User: The target is a STAS/SEC14 domain-containing protein from Chloroflexota: MTHSLEKRPDGFLYSRFVGTIDEAAIEEFKANVAVYLPEATPDSPLHFIADASDEGSWEFGARQAFTKYFDDQRLGHVAVISASRFTRVVSTFMVKATGRGDTVRFFETEQEAVAWLQQSTQ

The starting minibinder is: NKSNKNDRKVLYLLFKAIVKQFGIPMSEEQIRKRFKKVMEELGEDAEILEKQVEKALKKMEKKIKKLGGNDEPIDALLEKLFALLEELAAQ

The predicted pose of the binder on its target:
Amino acid sequence: MTHSLEKRPDGFLYSRFVGTIDEAAIEEFKANVAVYLPEATPDSPLHFIADASDEGSWEFGARQAFTKYFDDQRLGHVAVISASRFTRVVSTFMVKATGRGDTVRFFETEQEAVAWLQQSTQ
Amino acid sequence: NKSNKNDRKVLYLLFKAIVKQFGIPMSEEQIRKRFKKVMEELGEDAEILEKQVEKALKKMEKKIKKLGGNDEPIDALLEKLFALLEELAAQ
Repeated sequence: MTHSLEKRPDGFLYSRFVGTIDEAAIEEFKANVAVYLPEATPDSPLHFIADASDEGSWEFGARQAFTKYFDDQRLGHVAVISASRFTRVVSTFMVKATGRGDTVRFFETEQEAVAWLQQSTQ
Repeated sequence: NKSNKNDRKVLYLLFKAIVKQFGIPMSEEQIRKRFKKVMEELGEDAEILEKQVEKALKKMEKKIKKLGGNDEPIDALLEKLFALLEELAAQ
């Protein structure tokens, strides 16, 4: 199963990982994002809706690489869609510990994720 | 709530490890203040974390006893705690 990245009509990037997320998945993600990086600046960064509904576990090295990649100021807010309240709570705790709680948030539905991105970035 | 004091201490140690691994350098006092604020913001959801830690502790009992020491043991414990919490959260 391959991972995907698409640009939505509203300009947000829609990403989706499937199954176990390893460092190779993160390298593929970076390559897909690179297509859009020429459009981005720190003042007008790329924003993401991340569909986590079909994810399995994240390898620690993958989480580390993904987190470090988002230190790039051309990359902005990430709204993650996850159906599991347990996943959202655990993930929120970890994201807030890294200091990213203002730019990464977790939602049950795509509608909520889009609304938050529009409020926070538009 | 009454049974969760050890679980909260483990959550703090996990939080501190995450801050040291991924966060901006900060003093232990700053880490404690941030942890307290995050737990307050979670509100009722904090109990979900505490129960997940309780389950993870049963699976990692021997390794939890060795919290502290050099960075290598803390990093290995962090990796296992991450994996267990993500596995439990995916259910």

Where do they meet?

Advisor: The binder's four helices cover a largely helical, hydrophobic site including target F60, F86, V89, V90, F93, M94 and A97. Binder E41, D45 and E86 form salt bridges with target K96, R85 and R63, respectively. All structures and binding effects here are inferred by computation, not observed.

User: What does swapping binder A to S at position 90 do?

Advisor: It is predicted to be neutral, so the starting design remains the baseline. Both side chains only graze target T87 from the end of helix 4.

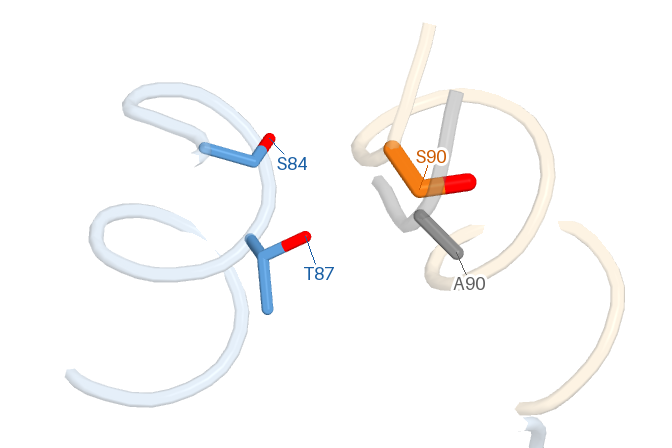
A to S at position 90 near target S84 and T87, with the old side chain gray, the new orange and target residues blue. The close-ups each come from a single predicted structure, whose polar contacts are dashed; the text counts only contacts that most of the models share.

User: And F to Y at position 15?

Advisor: Predicted binding is weaker, and F15 stays. Either ring rests against target F93 and A97 from helix 1, so the hydroxyl may suit this nonpolar patch poorly. Binder M39 also loses target F93, while binder Q52 gains target F86.

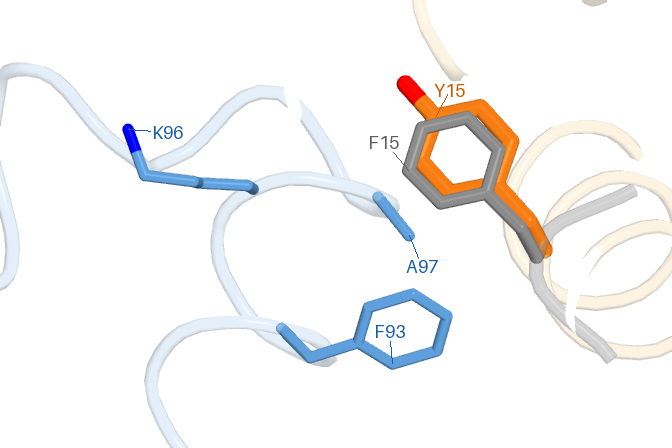
F to Y at position 15, with target F93, K96 and A97.

User: What about Q to L at position 52?

Advisor: This swap is expected to enhance affinity and enters the baseline. Old and new residues only brush target F86 from helix 3, with leucine also grazing target V90. A nonpolar side chain plausibly suits those neighbours, though the contacts change little.

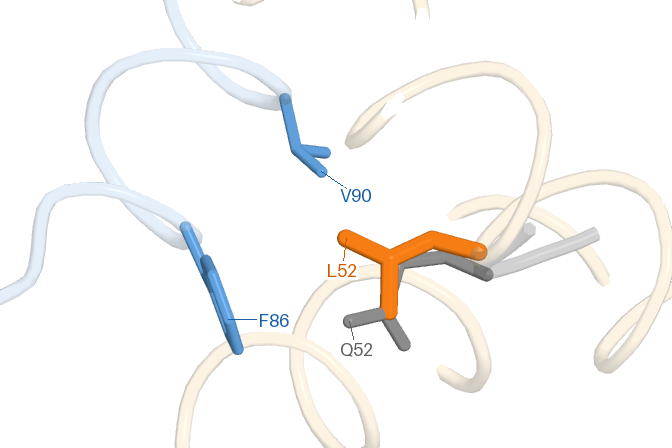
Q to L at position 52, with target F86 and V90.

User: L to Y at position 42?

Advisor: Predicted affinity is about the same, so L42 stays. On helix 2, leucine skims target V89 and T92, whereas tyrosine presses against both and F93, hydrogen bonding to the V89 and F93 backbone. The contacts do not explain why this brings no gain.

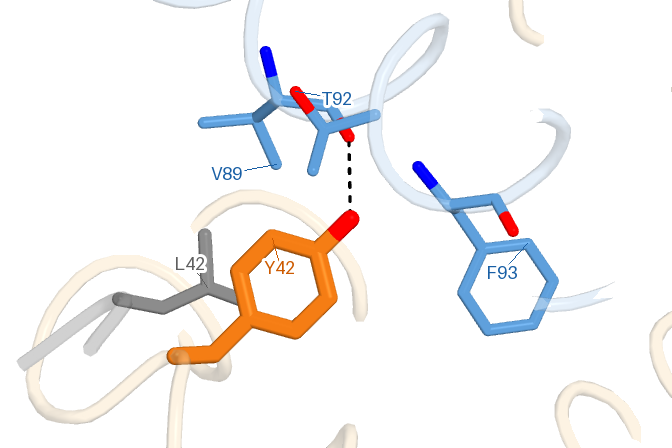
L to Y at position 42, with target V89, T92 and F93.

User: How about R to N at position 34, L to I at 42, L to N at 49 and E to K at 79?

Advisor: Predicted binding is far weaker, and the mutant, which cannot be placed reliably, is dropped. In the baseline, binder L49 meets target V90 and F93, and binder E79 meets target F60; the other two positions touch only lightly. Polar asparagine may suit that hydrophobic patch poorly, but no swap is isolated.

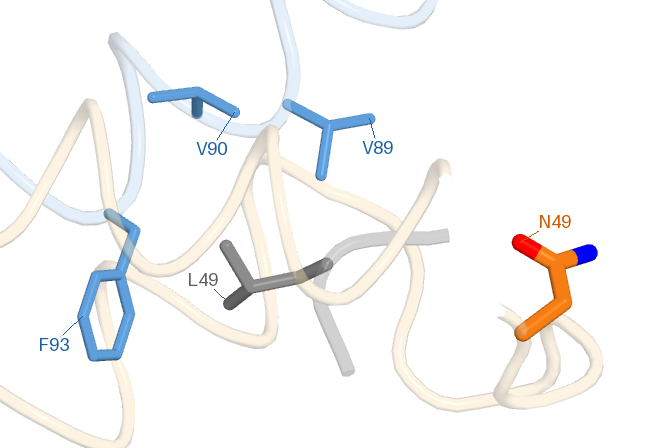
L to N at position 49, overlaid near target V89, V90 and F93.

User: L to K at position 85 with A to V at 89?

Advisor: This helix 4 pair is predicted to diminish binding and is not kept. Lysine lies against target V90, which leucine grazed, but brings positive charge near target R63. Valine loses alanine's backbone hydrogen bond to target S84 and its close fit against F86 and V90. Either could be responsible.

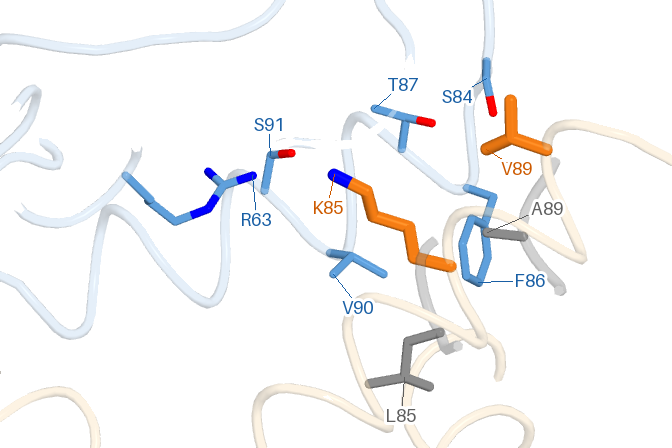
A to V at position 89 and L to K at 85, with target R63, S84, F86 and V90.

User: I to T at position 18, R to S at 34, L to Y at 42 and D to N at 45?

Advisor: Predicted affinity is much lower, so the baseline holds. No dependable structure emerges. The swaps remove the charge pairing binder D45 with target R85 and shrink binder I18, which covers target A97. Y42 alone is predicted to be neutral, which points toward the other swaps or their combination.

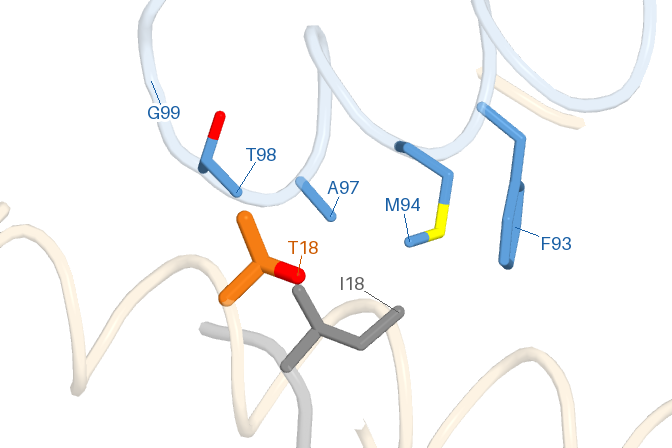
I to T at position 18, overlaid near target M94, A97 and T98.

User: L to P at position 49?

Advisor: It is predicted to be strongly deleterious, with no trustworthy placement, so L49 stays. Leucine sits against target V90 and F93; proline probably both sacrifices that packing and distorts helix 3.

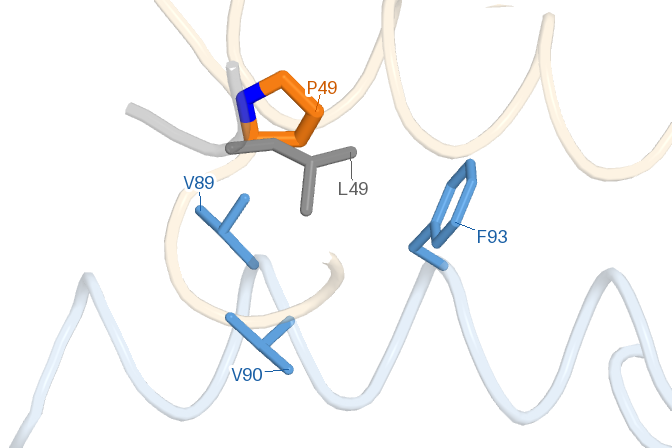
L to P at position 49, overlaid near target V89, V90 and F93.

User: R to F at position 34?

Advisor: This is expected to reduce affinity sharply and is discarded. Arginine on helix 2 only brushes target K96 and G99, and the mutant's position is uncertain, so contacts do not explain so large a loss.

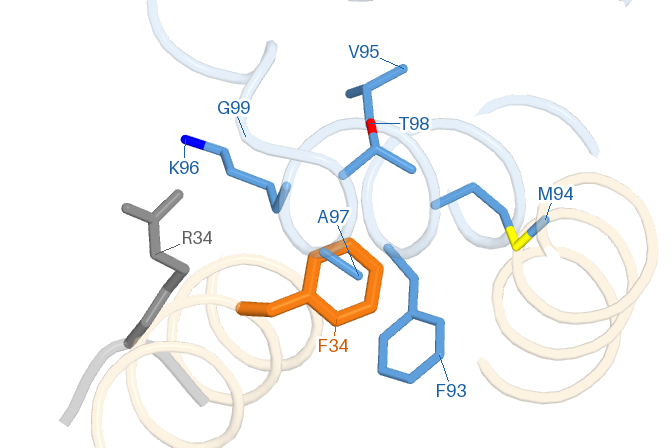
R to F at position 34, overlaid near target K96, A97 and G99.

User: L to W at position 49?

Advisor: Predicted binding is far weaker, with no reliable arrangement, and leucine is retained. Although hydrophobic, tryptophan may be too bulky for leucine's space against target V90 and F93.

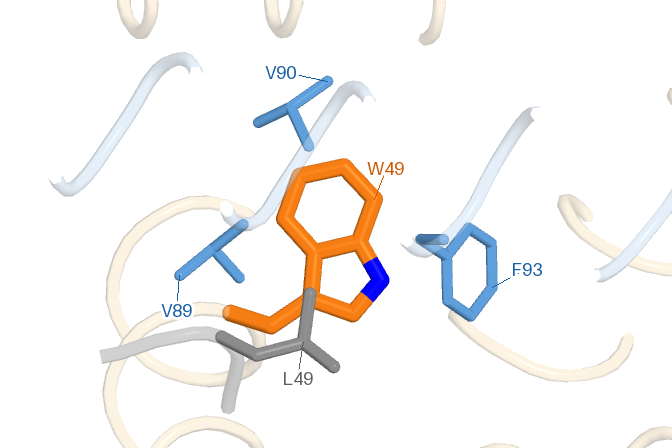
L to W at position 49, with target V89, V90 and F93.

User: L to Y at position 11 plus F to Y at 15?

Advisor: The pair is predicted to diminish binding greatly and is dropped. Binder L11 grazes target F93, and binder F15 covers target F93 and A97; the mutant's contacts are uncertain. Y15 alone costs less, suggesting that the second tyrosine adds crowding or unwelcome polarity.

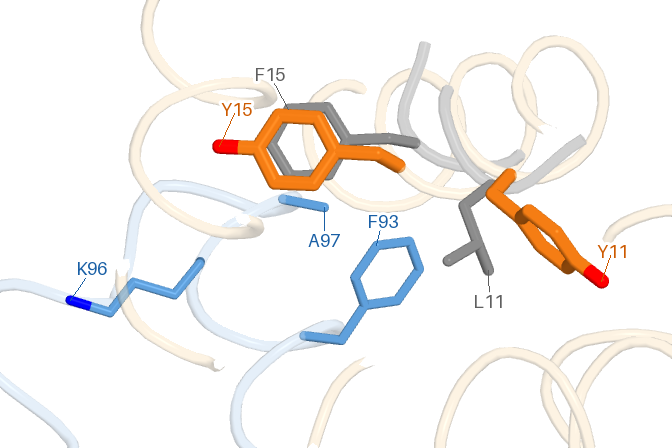
L to Y at position 11 and F to Y at 15, overlaid near target F93, K96 and A97.

User: L to W at position 14 plus R to Y at 34?

Advisor: The pair is predicted to boost binding and becomes the baseline. Tryptophan on helix 1 keeps target F93 and adds M94. Tyrosine lies along target K96, which arginine only brushed, and hydrogen bonds to its backbone. Neither earns sole credit, and the gain comes despite helix 4 losing contacts with target F60, R63 and M94.

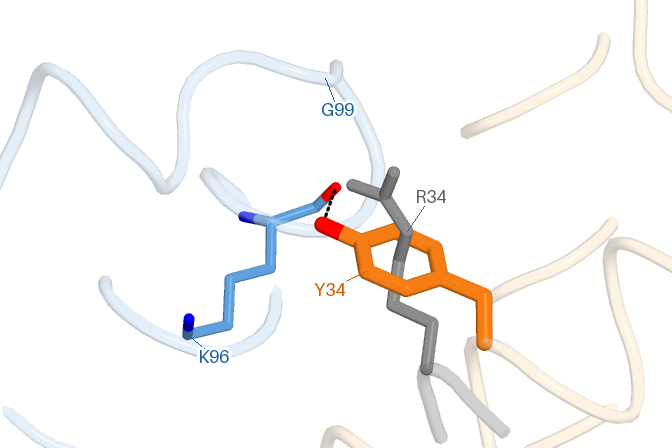
R to Y at position 34, with target K96 and G99.

User: Y to F at position 34 with L to R at 52?

Advisor: Predicted affinity is far lower, with no credible placement, so the baseline stands. Phenylalanine lacks the hydroxyl for bonding to the target K96 backbone, while arginine puts charge where leucine now nestles against target F86 and V90. Both may hurt.

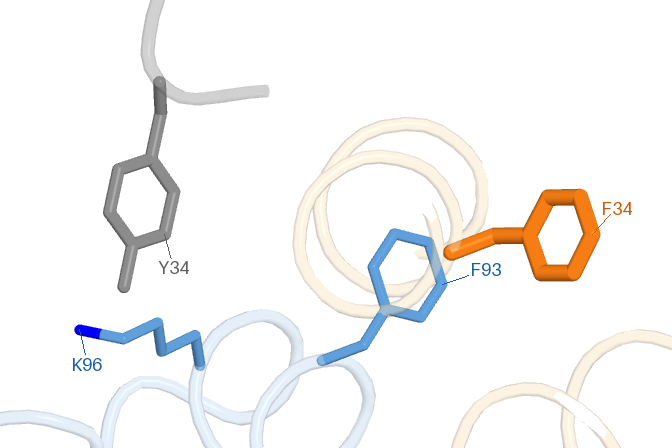
Y to F at position 34, overlaid near target F93 and K96.

User: Y to E at position 34?

Advisor: This swap is predicted to be deleterious, and Y34 stays. Despite its opposite charge, glutamate makes no lasting contact with target K96, so tyrosine's packing and hydrogen bond go unreplaced. A backbone carbonyl needs a donor, which glutamate's side chain lacks.

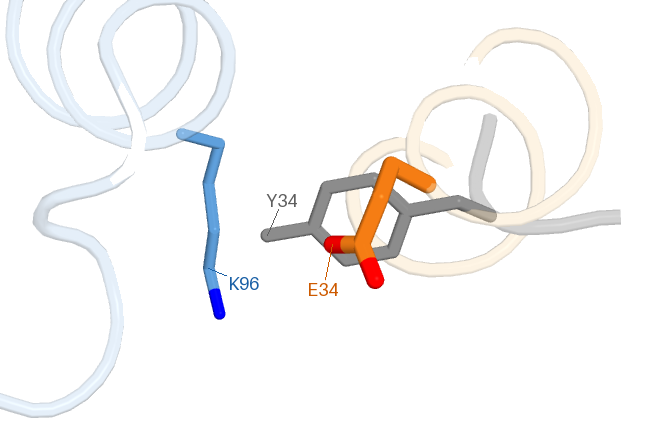
Y to E at position 34, with target K96.

User: F to W at position 15 and V to D at 38?

Advisor: They are expected to reduce affinity greatly and are not kept. Binder F15 contacts target F93, K96 and A97, and binder V38 leans on target K96. The mutant cannot be positioned reliably, but extra bulk at 15 or lost nonpolar packing at 38 could be the cause.

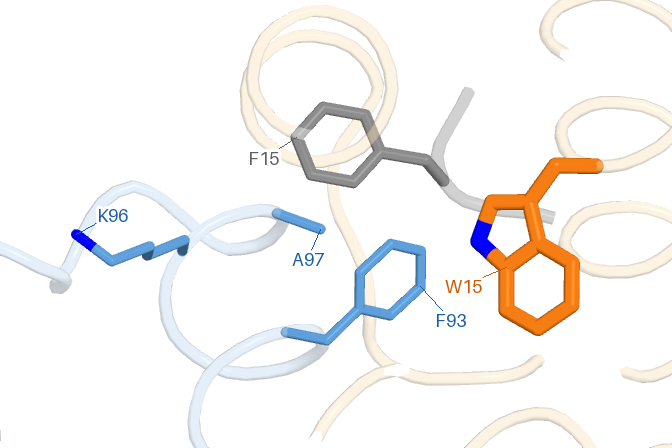
F to W at position 15, overlaid near target F93, K96 and A97.

User: L to V at position 11 and A to I at 89?

Advisor: Predicted binding is weaker, leaving the baseline unchanged. Valine preserves contact with target F93, and isoleucine presses on target V90, where alanine skimmed F86, V90 and M94. Binder M39 loses target F93, but the contacts offer no clear explanation.

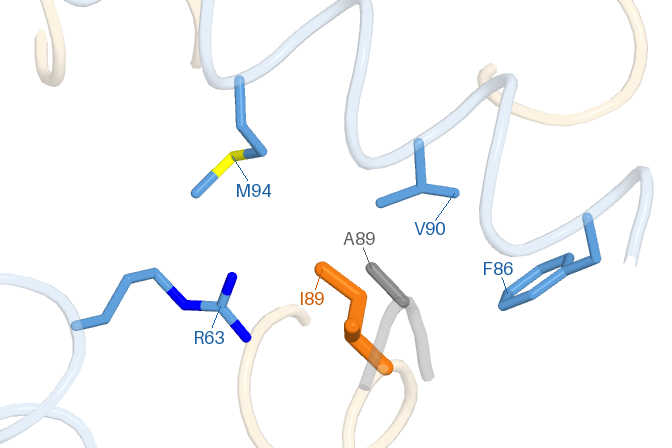
A to I at position 89, with target F86, V90 and M94.

User: E to S at position 41, L to I at 42, D to G at 45 and A to L at 89?

Advisor: This mutant is predicted to be severely deleterious and is set aside. Its geometry is uncertain, but it removes the acidic partners of target K96 and R85, a plausible cost. The lightly touching positions 42 and 89 may contribute too.

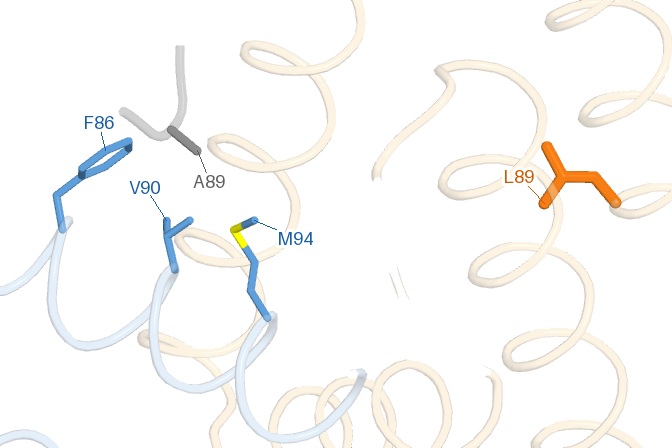
A to L at position 89, overlaid near target F86, V90 and M94.

User: W to F at position 14, F to L at 15, Y to R at 34 and F to Y at 82?

Advisor: Predicted affinity is higher, and this mutant becomes the baseline. On helix 4, F82 had no stable contact, whereas Y82 fits against target W58, E59, F60, R63 and M94, hydrogen bonding to R63 and the W58 backbone. Binder F14 keeps target F93 and M94, while binder L15 keeps target F93 and A97 but releases K96. Binder R34 bonds to the backbone of target A97 instead of K96.

The binder also shifts, gaining contacts through its I18 and Q21 and losing others through V19, F35 and M39, so no single swap can take the credit.

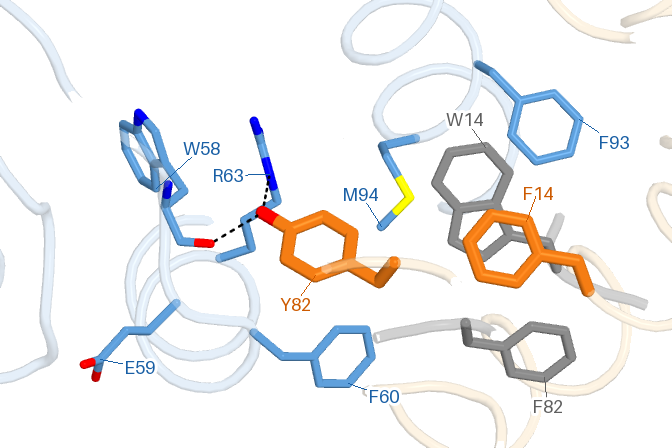
F to Y at position 82 and W to F at 14, with target W58, F60, R63, F93 and M94.

User: F to M at position 14 and V to F at 38?

Advisor: Predicted binding is much weaker, with no dependable placement, and neither swap is kept. Methionine replaces a ring lying against target F93 and M94, while phenylalanine may overfill valine's space beside target F93 and K96.

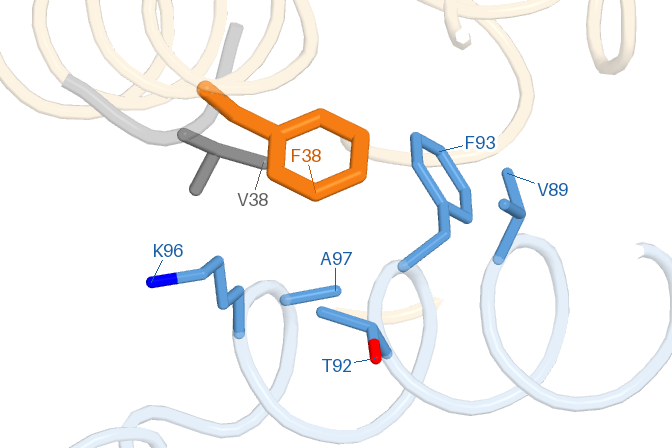
V to F at position 38, with target T92, F93 and K96.

User: Which design is best overall?

Advisor: The best carries L to F at position 14, F to L at 15, Q to L at 52 and F to Y at 82. Its predicted binding is far stronger than the starting design's, and its interface is modelled with confidence: NKSNKNDRKVLYLFLKAIVKQFGIPMSEEQIRKRFKKVMEELGEDAEILEKLVEKALKKMEKKIKKLGGNDEPIDALLEKLYALLEELAAQ

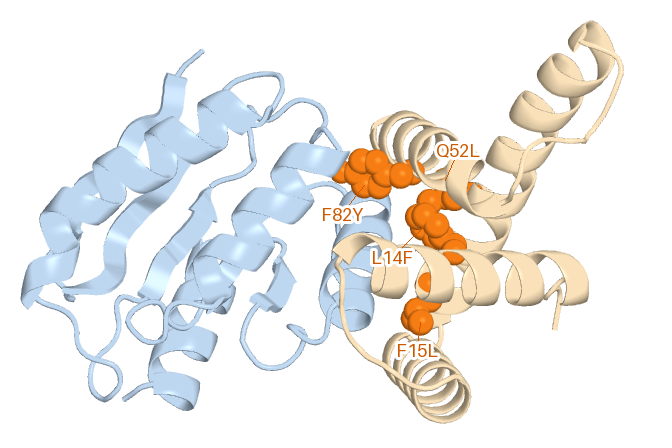
The final complex, with the target pale blue, the binder pale orange and side chains that differ from the start as orange spheres.

User: What does this target want from a binder?

Advisor: The predictions favor closely fitted nonpolar side chains at binder positions 11, 14, 15, 18, 38, 48 and 49, around target F93 and its helical neighbours, with leucine preferred to glutamine at 52. Binder F22 and Y82 supply aromatic packing near target F60 and R63, and Y82 adds hydrogen bonds. The favored designs keep acidic residues at 41, 45 and 86 for target K96, R85 and R63, and a long hydrogen bond donor, arginine or tyrosine, at 34.

They disfavor proline or tryptophan at binder position 49, tyrosine at 15, and phenylalanine or glutamate at 34. Enlarging binder A89, replacing V38 or removing the salt bridges also looks risky, though that evidence comes only from combined swaps.